# Shaping a nanobody against a bacterial RES domain protein

The target is a bacterial RES domain-containing protein. The site combines a short strand, an acidic loop and a neighbouring helix.

Target sequence: MDAWRLVKKRYASAPLDPVGARRYGGRWNSKGTDALYAADSISLAALEILVHLHNNDILTHFLLCKLALPDSSIMTLAQEDLPHNWRGDPPPASTQAIGDQWLRANLALALRVPSTVIPQQYNLLINPRHSDFPALLGNLDCEGFHFDPRLAGQ

Starting nanobody (VHH): EVQLVESGGGLVQPGGSLRLSCAASGFTYDGVMLGWFRQAPGQEREFVAWIQIATGSTYYSDSAKGRFTISRDNAKNTVYLQMNSLKPEDTGVYFCAKWIVVPATQTLRISWGQGTQVTVSS

This is the structural model for those sequences.
């Protein structure tokens, strides 16, 4: 399957750098754990970054990266098994613990996890320490991306 | 079909200790993790501790570090949570959780136990 990641263009030299998730944590990783996030569609990738952008940043230049994930490299987290606080804000320790342990167990390249932005859709939690990650990086296909200026409002 | 059975809950005074047990009624796979979550009345379920079965690696919440110890008995397929220096805020239902891989569907499942009550009151 194809997964999608948006980054600000100033990060174009390392669009799959896990430093942001390691430094700040994410919904599925605690601070200090390397992780990478992508979405299962371009529109979801756009929404995921938009919910965290300041209006001044919306009109800046972005890089849209396509990640080619073999179907055999993807596991799916069963939604019915999630702790009921999985959508909490800030990200709860329960979902971070699940993600941290999946990353440490190193079972596959990617885990499909539900999106809190669009719960009917999925993000990908990608393990940058998995042996298949260098091939993913080597096959990365990126292009310039701009949000429609109307999203910055008036 | 694996079931998780928690035991060892009860009533203790502040500063006391309890040892919780979580027995799996099936074979435990390498790469499987077992852990503990807790939930106070009217609160959301929160993470306490995990152990990776194959390696013995452990991970704790900030509230558990230094007071709680998670461990495994491989022969019994049982995971323990030793809780020391208990405080009233540790009161709640403690749930065991097991991380299960279903190979046929490449699915990660999480199995939850029914819970065991821990009450810390002065």
């Amino acid at each position: 399957m194809d997964a999608w990641r948006l980054v600000k263009k100033r990060y174009a030299s390392a669009p799959l750098d896990p430093v942001g998730a390691r430094r700040y944590g994410g919904r599925w990783n605690s601070k200090g754990t390397d992780a990478l996030y992508a979405a299962d569609s371009i529109s979801l990738a756009a929404l995921e970054i938009l919910v965290h952008l300041h209006n001044n940043d919306i009109l800046t230049h972005f890089l849209l990266c396509k990640l080619a994930l073999p179907d055999s490299s993807i596991m799916t987290l069963a939604q019915e098994d999630l702790p009921h606080n999985w959508r909490g804000d800030p990200p709860p320790a329960s979902t971070q613990a699940i993600g941290d342990q999946w990353l440490r167990a190193n079972l596959a390249l990617a885990l499909r996890v539900p999106s809190t932005v669009i719960p009917q859709q999925y993000n990908l939690l990608i393990n940058p320490r998995h042996s298949d990650f260098p091939a993913l990086l080597g096959n990365l296909d990126c292009e310039g991306f701009h949000f429609d200026p109307r999203l910055a409002g008036q | 079909e694996v079931q998780l059975v928690e035991s060892g809950g009860g009533l203790v005074q502040p500063g006391g200790s309890l040892r919780l047990s979580c027995a799996a009624s099936g074979f435990t796979y390498d790469g499987v993790m077992l852990g503990w979550f807790r939930q106070a009345p009217g609160q959301e379920r929160e993470f306490v501790a995990w152990i990776q079965i194959a390696t013995g690696s452990t991970y704790y919440s900030d509230s558990a570090k230094g007071r709680f110890t998670i461990s495994r008995d491989n022969a019994k397929n049982t995971v323990y949570l030793q809780m020391n220096s208990l405080k009233p805020e540790d009161t709640g239902v403690y749930f065991c959780a097991k991380w299960i891989v279903v190979p046929a569907t490449q699915t990660l499942r999480i199995s939850w136990g029914q819970g065991t009550q821990v009450t810390v009151s002065s």

Every structure and binding verdict here comes from computation, with no experiment behind it. Numbering runs sequentially along each chain, not by an antibody scheme, and residues belong to the nanobody unless marked as the target's.

At the start, the nanobody's CDR3 loop pairs its backbone with target Thr76 and Ala78, while CDR1 and CDR2 face the helix around target Gln101. Each variant is made from the parent, the best design so far, and judged against it.

## CDR3 along the strand

What do Leu108→Tyr and Arg109→His do together? Leu108 nestles against target Met75, Leu77 and Leu111, and Arg109 forms salt bridges with target Glu80 and Asp81.

Prediction: Computed binding goes down, and the parent stays. The variant has no reliable placement. Tyrosine may be too bulky for leucine's niche, but the two swaps cannot be separated.

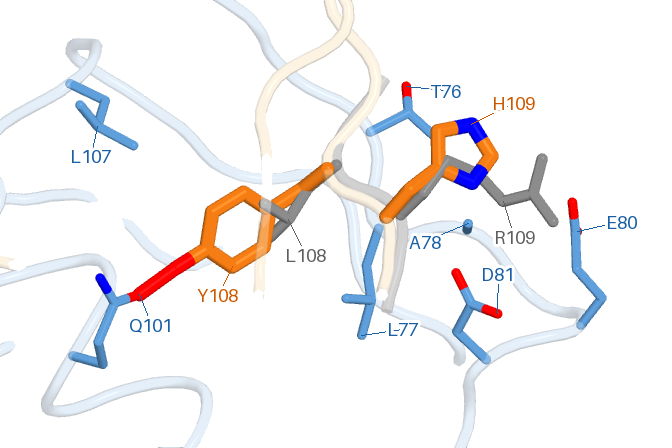
Leu108→Tyr and Arg109→His near target Leu77, Glu80 and Asp81, with old side chains gray, new ones orange and target residues blue. Throughout, dashed lines are the polar contacts of just the one model drawn; the text counts only contacts that most of the models share.

How about Val101→Tyr with Arg109→Thr? Val101 touches target Met75, while Arg109 pairs with the target's acidic loop.

Prediction: Computed binding goes up, making this the parent. Tyr101 reaches target Leu107 as well as Met75, Thr109 hydrogen-bonds to target Asp81, and the nanobody shifts on the helix. Broader hydrophobic cover and a smaller side chain at the loop could both contribute.

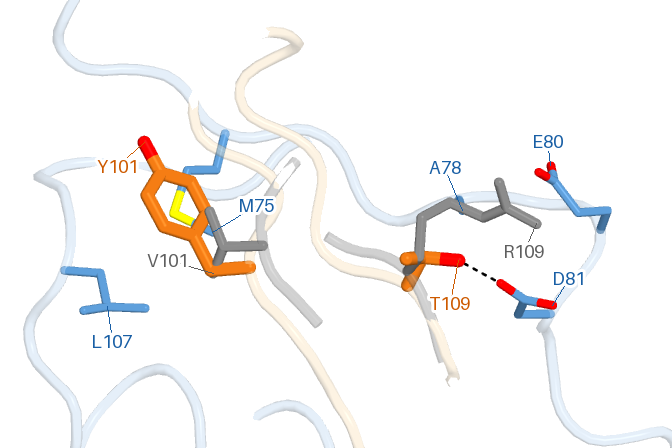
Val101→Tyr and Arg109→Thr with target Met75, Glu80, Asp81 and Leu107.

## The helix face and the acidic loop

What happens with Gln52→Trp? This CDR2 glutamine rests against target Arg104.

Prediction: Computed binding drops sharply. No dependable complex emerges, so it is only an inference that the large ring crowds the helix.

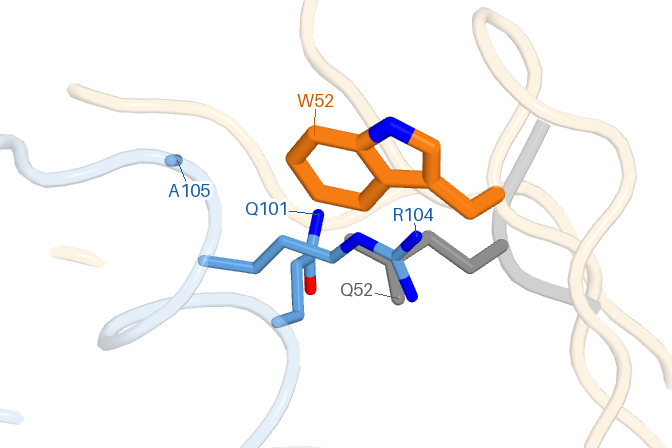
Gln52→Trp beside target Gln101, Arg104 and Ala105.

And Ala54→Trp, where the CDR2 alanine only grazes target Arg104?

Prediction: This comes out far behind in the prediction, with its placement uncertain. A light contact does not necessarily mean there is room for a large side chain.

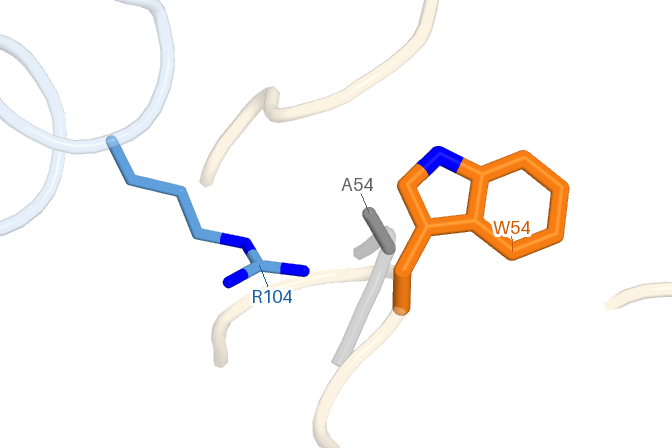
Ala54→Trp beside target Arg104.

What does the reversal Thr109→Arg do? The parent's threonine hydrogen-bonds to target Asp81.

Prediction: Computed binding goes down. Arginine restores a salt bridge with target Asp81, and the helix contacts move back toward their starting arrangement. That shift may cost more than the charge pair earns. This single swap shows that threonine contributes to the parent's predicted standing.

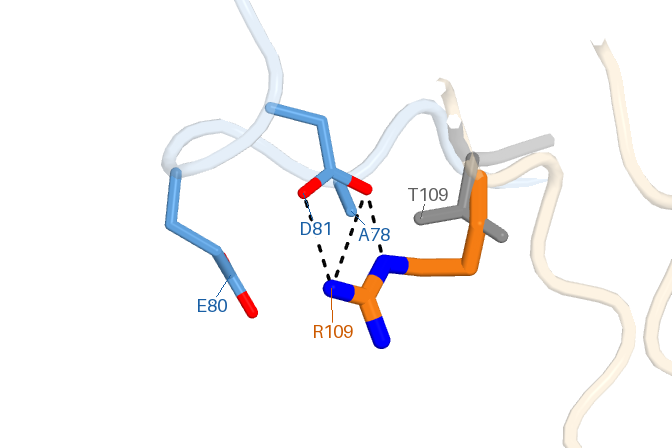
Thr109→Arg with target Ala78, Glu80 and Asp81.

How does Gln52→Arg fare, replacing the neutral amide that lies against target Arg104?

Prediction: Computed binding falls steeply, and the nanobody finds no convincing position. Repulsion between neighbouring arginines is a plausible cause, as is the added length.

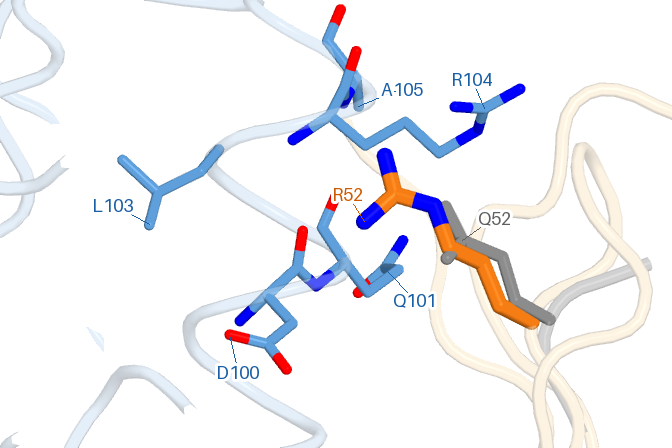
Gln52→Arg laid onto the parent's pose, near target Asp100, Gln101 and Arg104.

What about Met33→Ala in CDR1? The methionine lies across target Ala97 and Gln101.

Prediction: The variant lands far behind in the prediction and lacks a trustworthy pose. In this particular parent, methionine may help seat the nanobody on the helix.

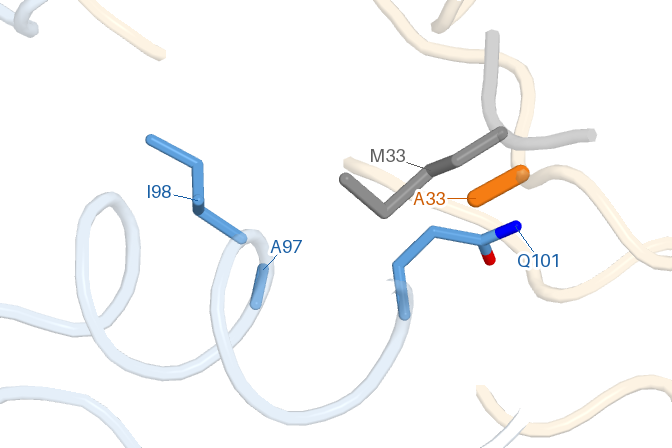
Met33→Ala with target Ala97, Ile98 and Gln101.

Where does Thr109→Tyr lead, given threonine's hydrogen bond to target Asp81?

Prediction: Computed binding is about level, so Thr109 stays. Tyrosine leans on target Ala78 instead, and the nanobody shifts. The hydrogen bond appears replaceable by other contacts.

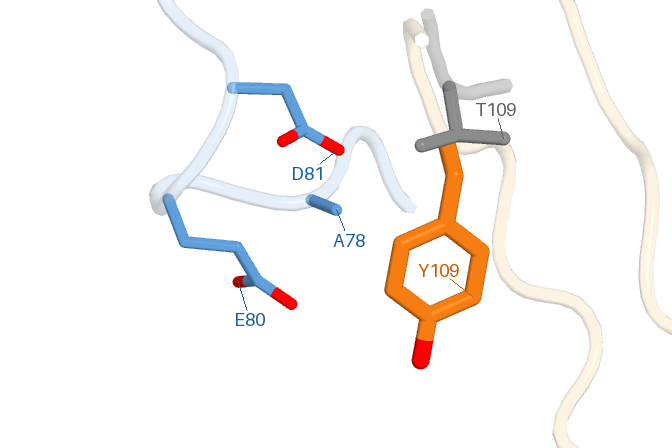
Thr109→Tyr with target Ala78, Glu80 and Asp81.

## CDR2 and the start of the strand

What comes of Gln52→Asp with Gln106→Arg? Gln52 touches target Arg104, and Gln106 in CDR3 hydrogen-bonds to the backbone of target Asp71 and Ile74.

Prediction: The pair comes out ahead in the prediction, and both swaps carry forward. Asp52 forms a salt bridge with target Arg104. Arg106 keeps bonds to the backbone of target Asp71 and Thr76, loses the one to target Ile74, and touches target Met75. Charge complementarity is an appealing explanation, though neither swap is tested alone.

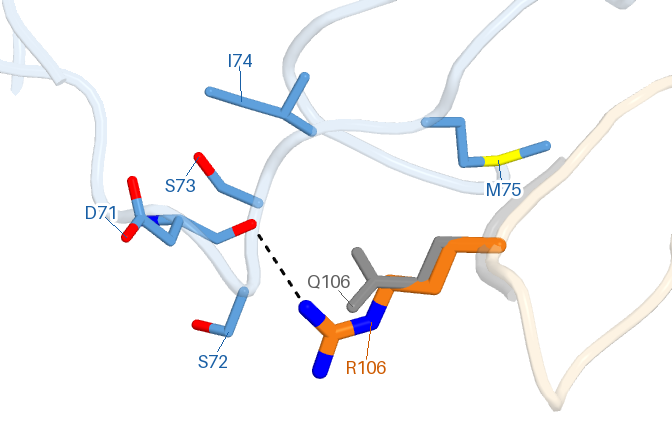
Gln106→Arg near target Asp71, Ile74 and Met75.

What is the effect of Tyr59→Arg? This CDR2 tyrosine covers target Ala97 and hydrogen-bonds to target Asp100.

Prediction: Computed binding goes down. Arginine merely brushes target Ser30 and Asp100, forming no salt bridge. A nearby opposite charge seems a poor trade for a well-seated ring.

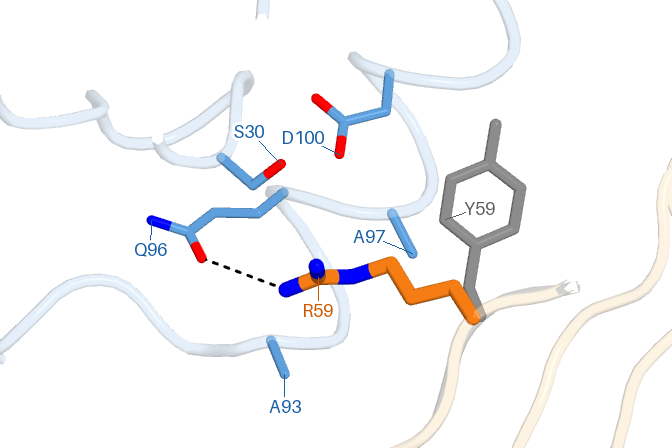
Tyr59→Arg, with the parent laid onto the new pose, near target Ser30, Ala97 and Asp100.

How do Asp52→Phe and Arg106→Lys compare with the parent? Asp52 pairs with target Arg104, while Arg106 contacts target Asp71, Met75 and Thr76.

Prediction: They finish far behind in the prediction, with no credible pose. Phenylalanine removes the negative charge and adds bulk at 52, a likely cause, although lysine may share the blame.

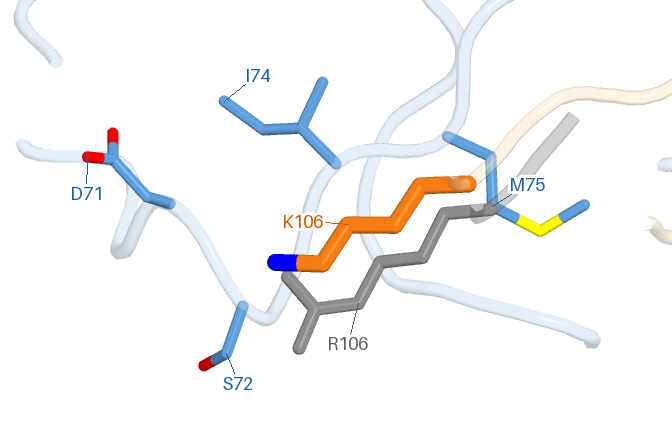
Arg106→Lys near target Asp71, Ser72, Ile74 and Met75.

## Where helix meets strand

What does Met33→Tyr change? Methionine still touches target Ala97 and Gln101.

Prediction: Computed binding declines. Tyrosine keeps only the contact with target Gln101, perhaps because a rigid ring fits less easily against the helix.

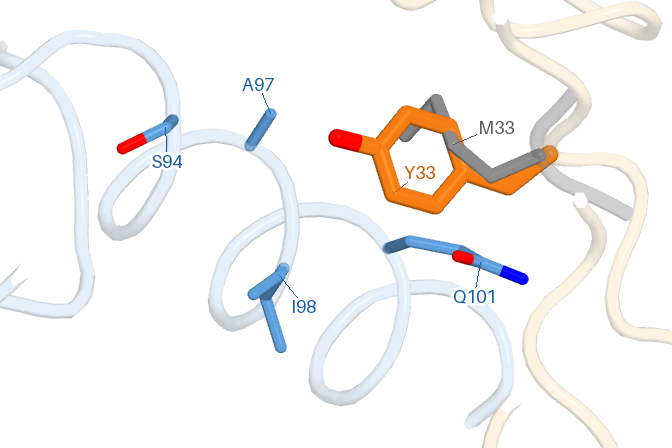
Met33→Tyr with target Ser94, Ala97, Ile98 and Gln101.

What follows from Leu108→Asn? The leucine sits among target Met75, Leu77 and Trp102, its backbone paired with target Thr76 and Ala78.

Prediction: Computed binding plunges, and the complex is no longer reliably modelled. Asparagine is close to leucine in size, so its polarity probably suits this oily patch poorly.

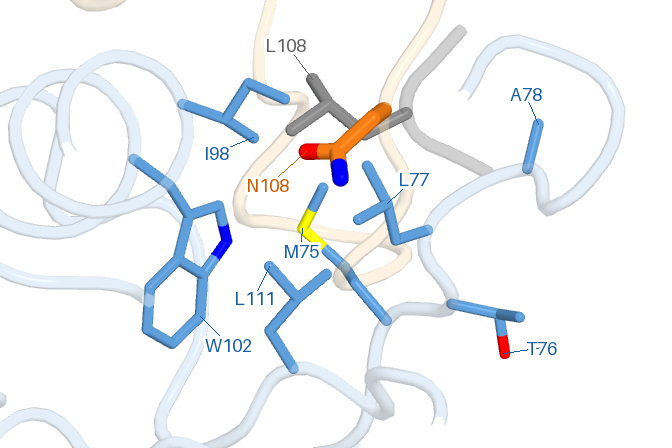
Leu108→Asn laid onto the parent's pose, among target Met75, Leu77, Trp102 and Leu111.

And Trp99→Met? This CDR3 tryptophan presses on target Leu77 and Ile98.

Prediction: Computed binding goes up by a large margin, and Met99 joins the parent. It keeps the contact with target Ile98, which Met33 now reaches too. Trp50 gains packing and a hydrogen bond to the backbone of target Ser94, while Tyr101 leaves target Leu107 and Ile110 loses its bond to target Asp81. A slimmer, flexible side chain may let its neighbours settle onto the helix.

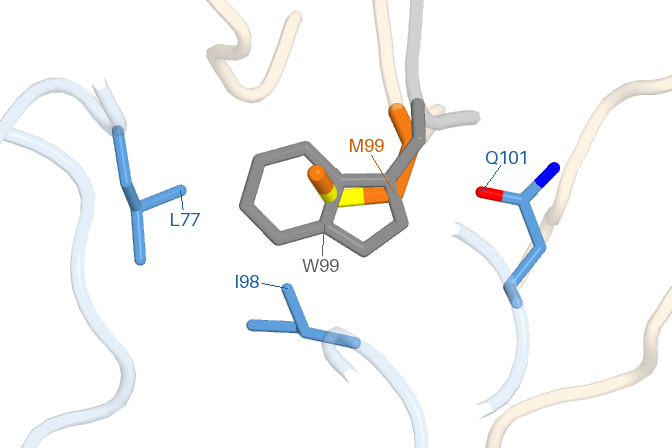
Trp99→Met with target Leu77, Ile98 and Gln101.

## Across loop, strand and helix

With Met99 in place, how does Thr109→Arg fare? Threonine still hydrogen-bonds to target Asp81.

Prediction: Arginine again comes out behind in the prediction. It touches target Ala78 and forms a salt bridge with target Asp81, but the pose moves and Met33 loses target Ala97 and Ile98. The charge pair apparently does not repay the rearrangement.

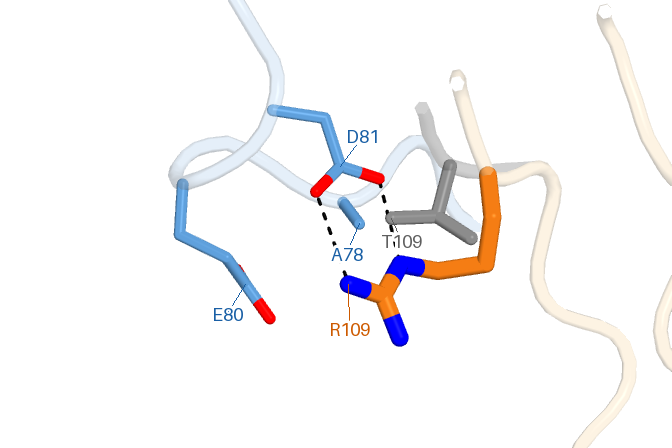
Thr109→Arg beside target Ala78, Glu80 and Asp81.

What about Arg106→Tyr with Leu108→Asp? Arg106 now lies against target Ser72 and Met75, and Leu108 against target Leu77, Trp102 and Leu111.

Prediction: Computed binding goes far down, leaving no dependable pose. Burying a charge in the hydrophobic patch is the likeliest problem, echoing the asparagine result, but tyrosine's part is unknown.

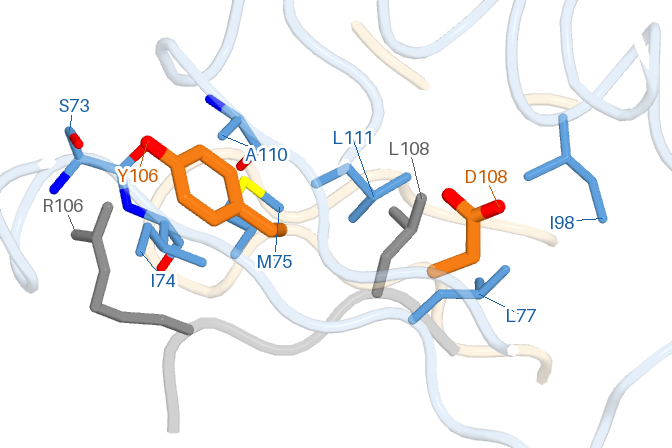
Arg106→Tyr and Leu108→Asp laid onto the parent's pose, near target Met75, Leu77 and Leu111.

Where do Tyr59→Met and Arg106→Trp land? Tyr59 touches target Ala93 and Ala97 and hydrogen-bonds to target Asp100, while Arg106 meets target Ser72 and Met75.

Prediction: They trail far behind in the prediction. Met59 touches only target Gln101. Trp106 keeps the backbone pairing and contacts target Met75 and Ala108, while Gly31 and Trp50 lose hydrogen bonds to the helix. A poorer fit there may explain the drop, though neither swap is isolated.

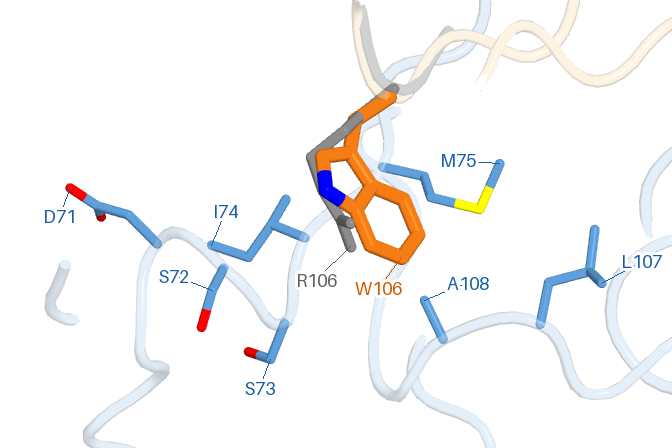
Arg106→Trp near target Ser72, Met75, Leu107 and Ala108.

What does Met33→Ala do in this parent, where methionine touches target Ala97, Ile98 and Gln101?

Prediction: Computed binding goes up, and the swap is kept. Ala33 touches only target Gln101, but the nanobody shifts, giving up some contacts while bringing Val32 onto target Leu107, Phe37 onto target Ser94 and Glu44 onto target Asn85. The same swap falls far behind before Asp52, Met99 and Arg106 arrive, so its effect depends on context. Met99, which shares this part of the helix, is a plausible but unproven enabler.

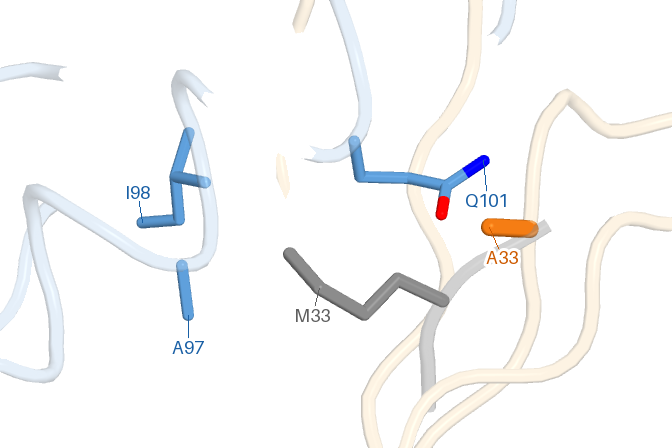
Met33→Ala beside target Ala97, Ile98 and Gln101.

## The whole interface

That variant is the best overall, far ahead of the start in the prediction. It carries Met33→Ala, Gln52→Asp, Trp99→Met, Val101→Tyr, Gln106→Arg and Arg109→Thr, and its interface is modelled with confidence.

Final sequence: EVQLVESGGGLVQPGGSLRLSCAASGFTYDGVALGWFRQAPGQEREFVAWIDIATGSTYYSDSAKGRFTISRDNAKNTVYLQMNSLKPEDTGVYFCAKMIYVPATRTLTISWGQGTQVTVSS

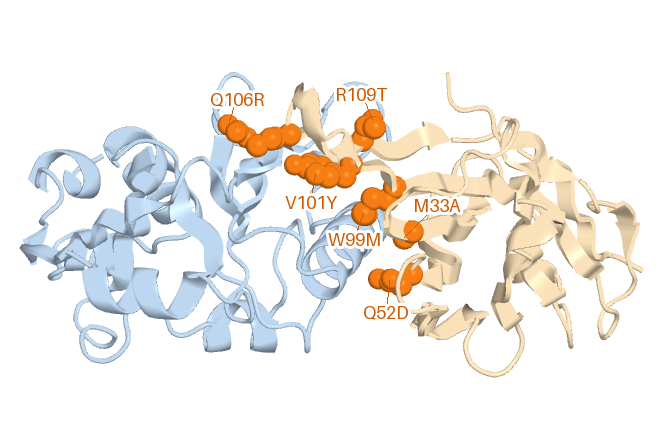
The final complex, with the target pale blue, the nanobody pale orange and side chains that differ from the start as orange spheres.

Along the strand, the predictions favor a CDR3 whose backbone at 106 and 108 pairs with target Thr76 and Ala78. Leu108 fills the patch of target Leu77, Trp102 and Leu111, and every variant with a polar, charged or aromatic replacement falls behind. Tyr101, which covers target Met75, and Arg106 are supported only as parts of paired swaps. At 109, neutral threonine or tyrosine is preferable to arginine, despite the acidic loop nearby.

On the helix, the predictions favor flexible methionine over tryptophan at 99, against target Ile98, and retaining Tyr59, with the untested Trp50 supplying broad packing. Position 52 suits small, polar aspartate, which ends up hydrogen-bonded to target Gln101 after its earlier salt bridge with target Arg104. Alanine at 33 is favored only alongside the later swaps. The choices to avoid are large rings at 33, 52 and 54, and arginine at 52 or 59.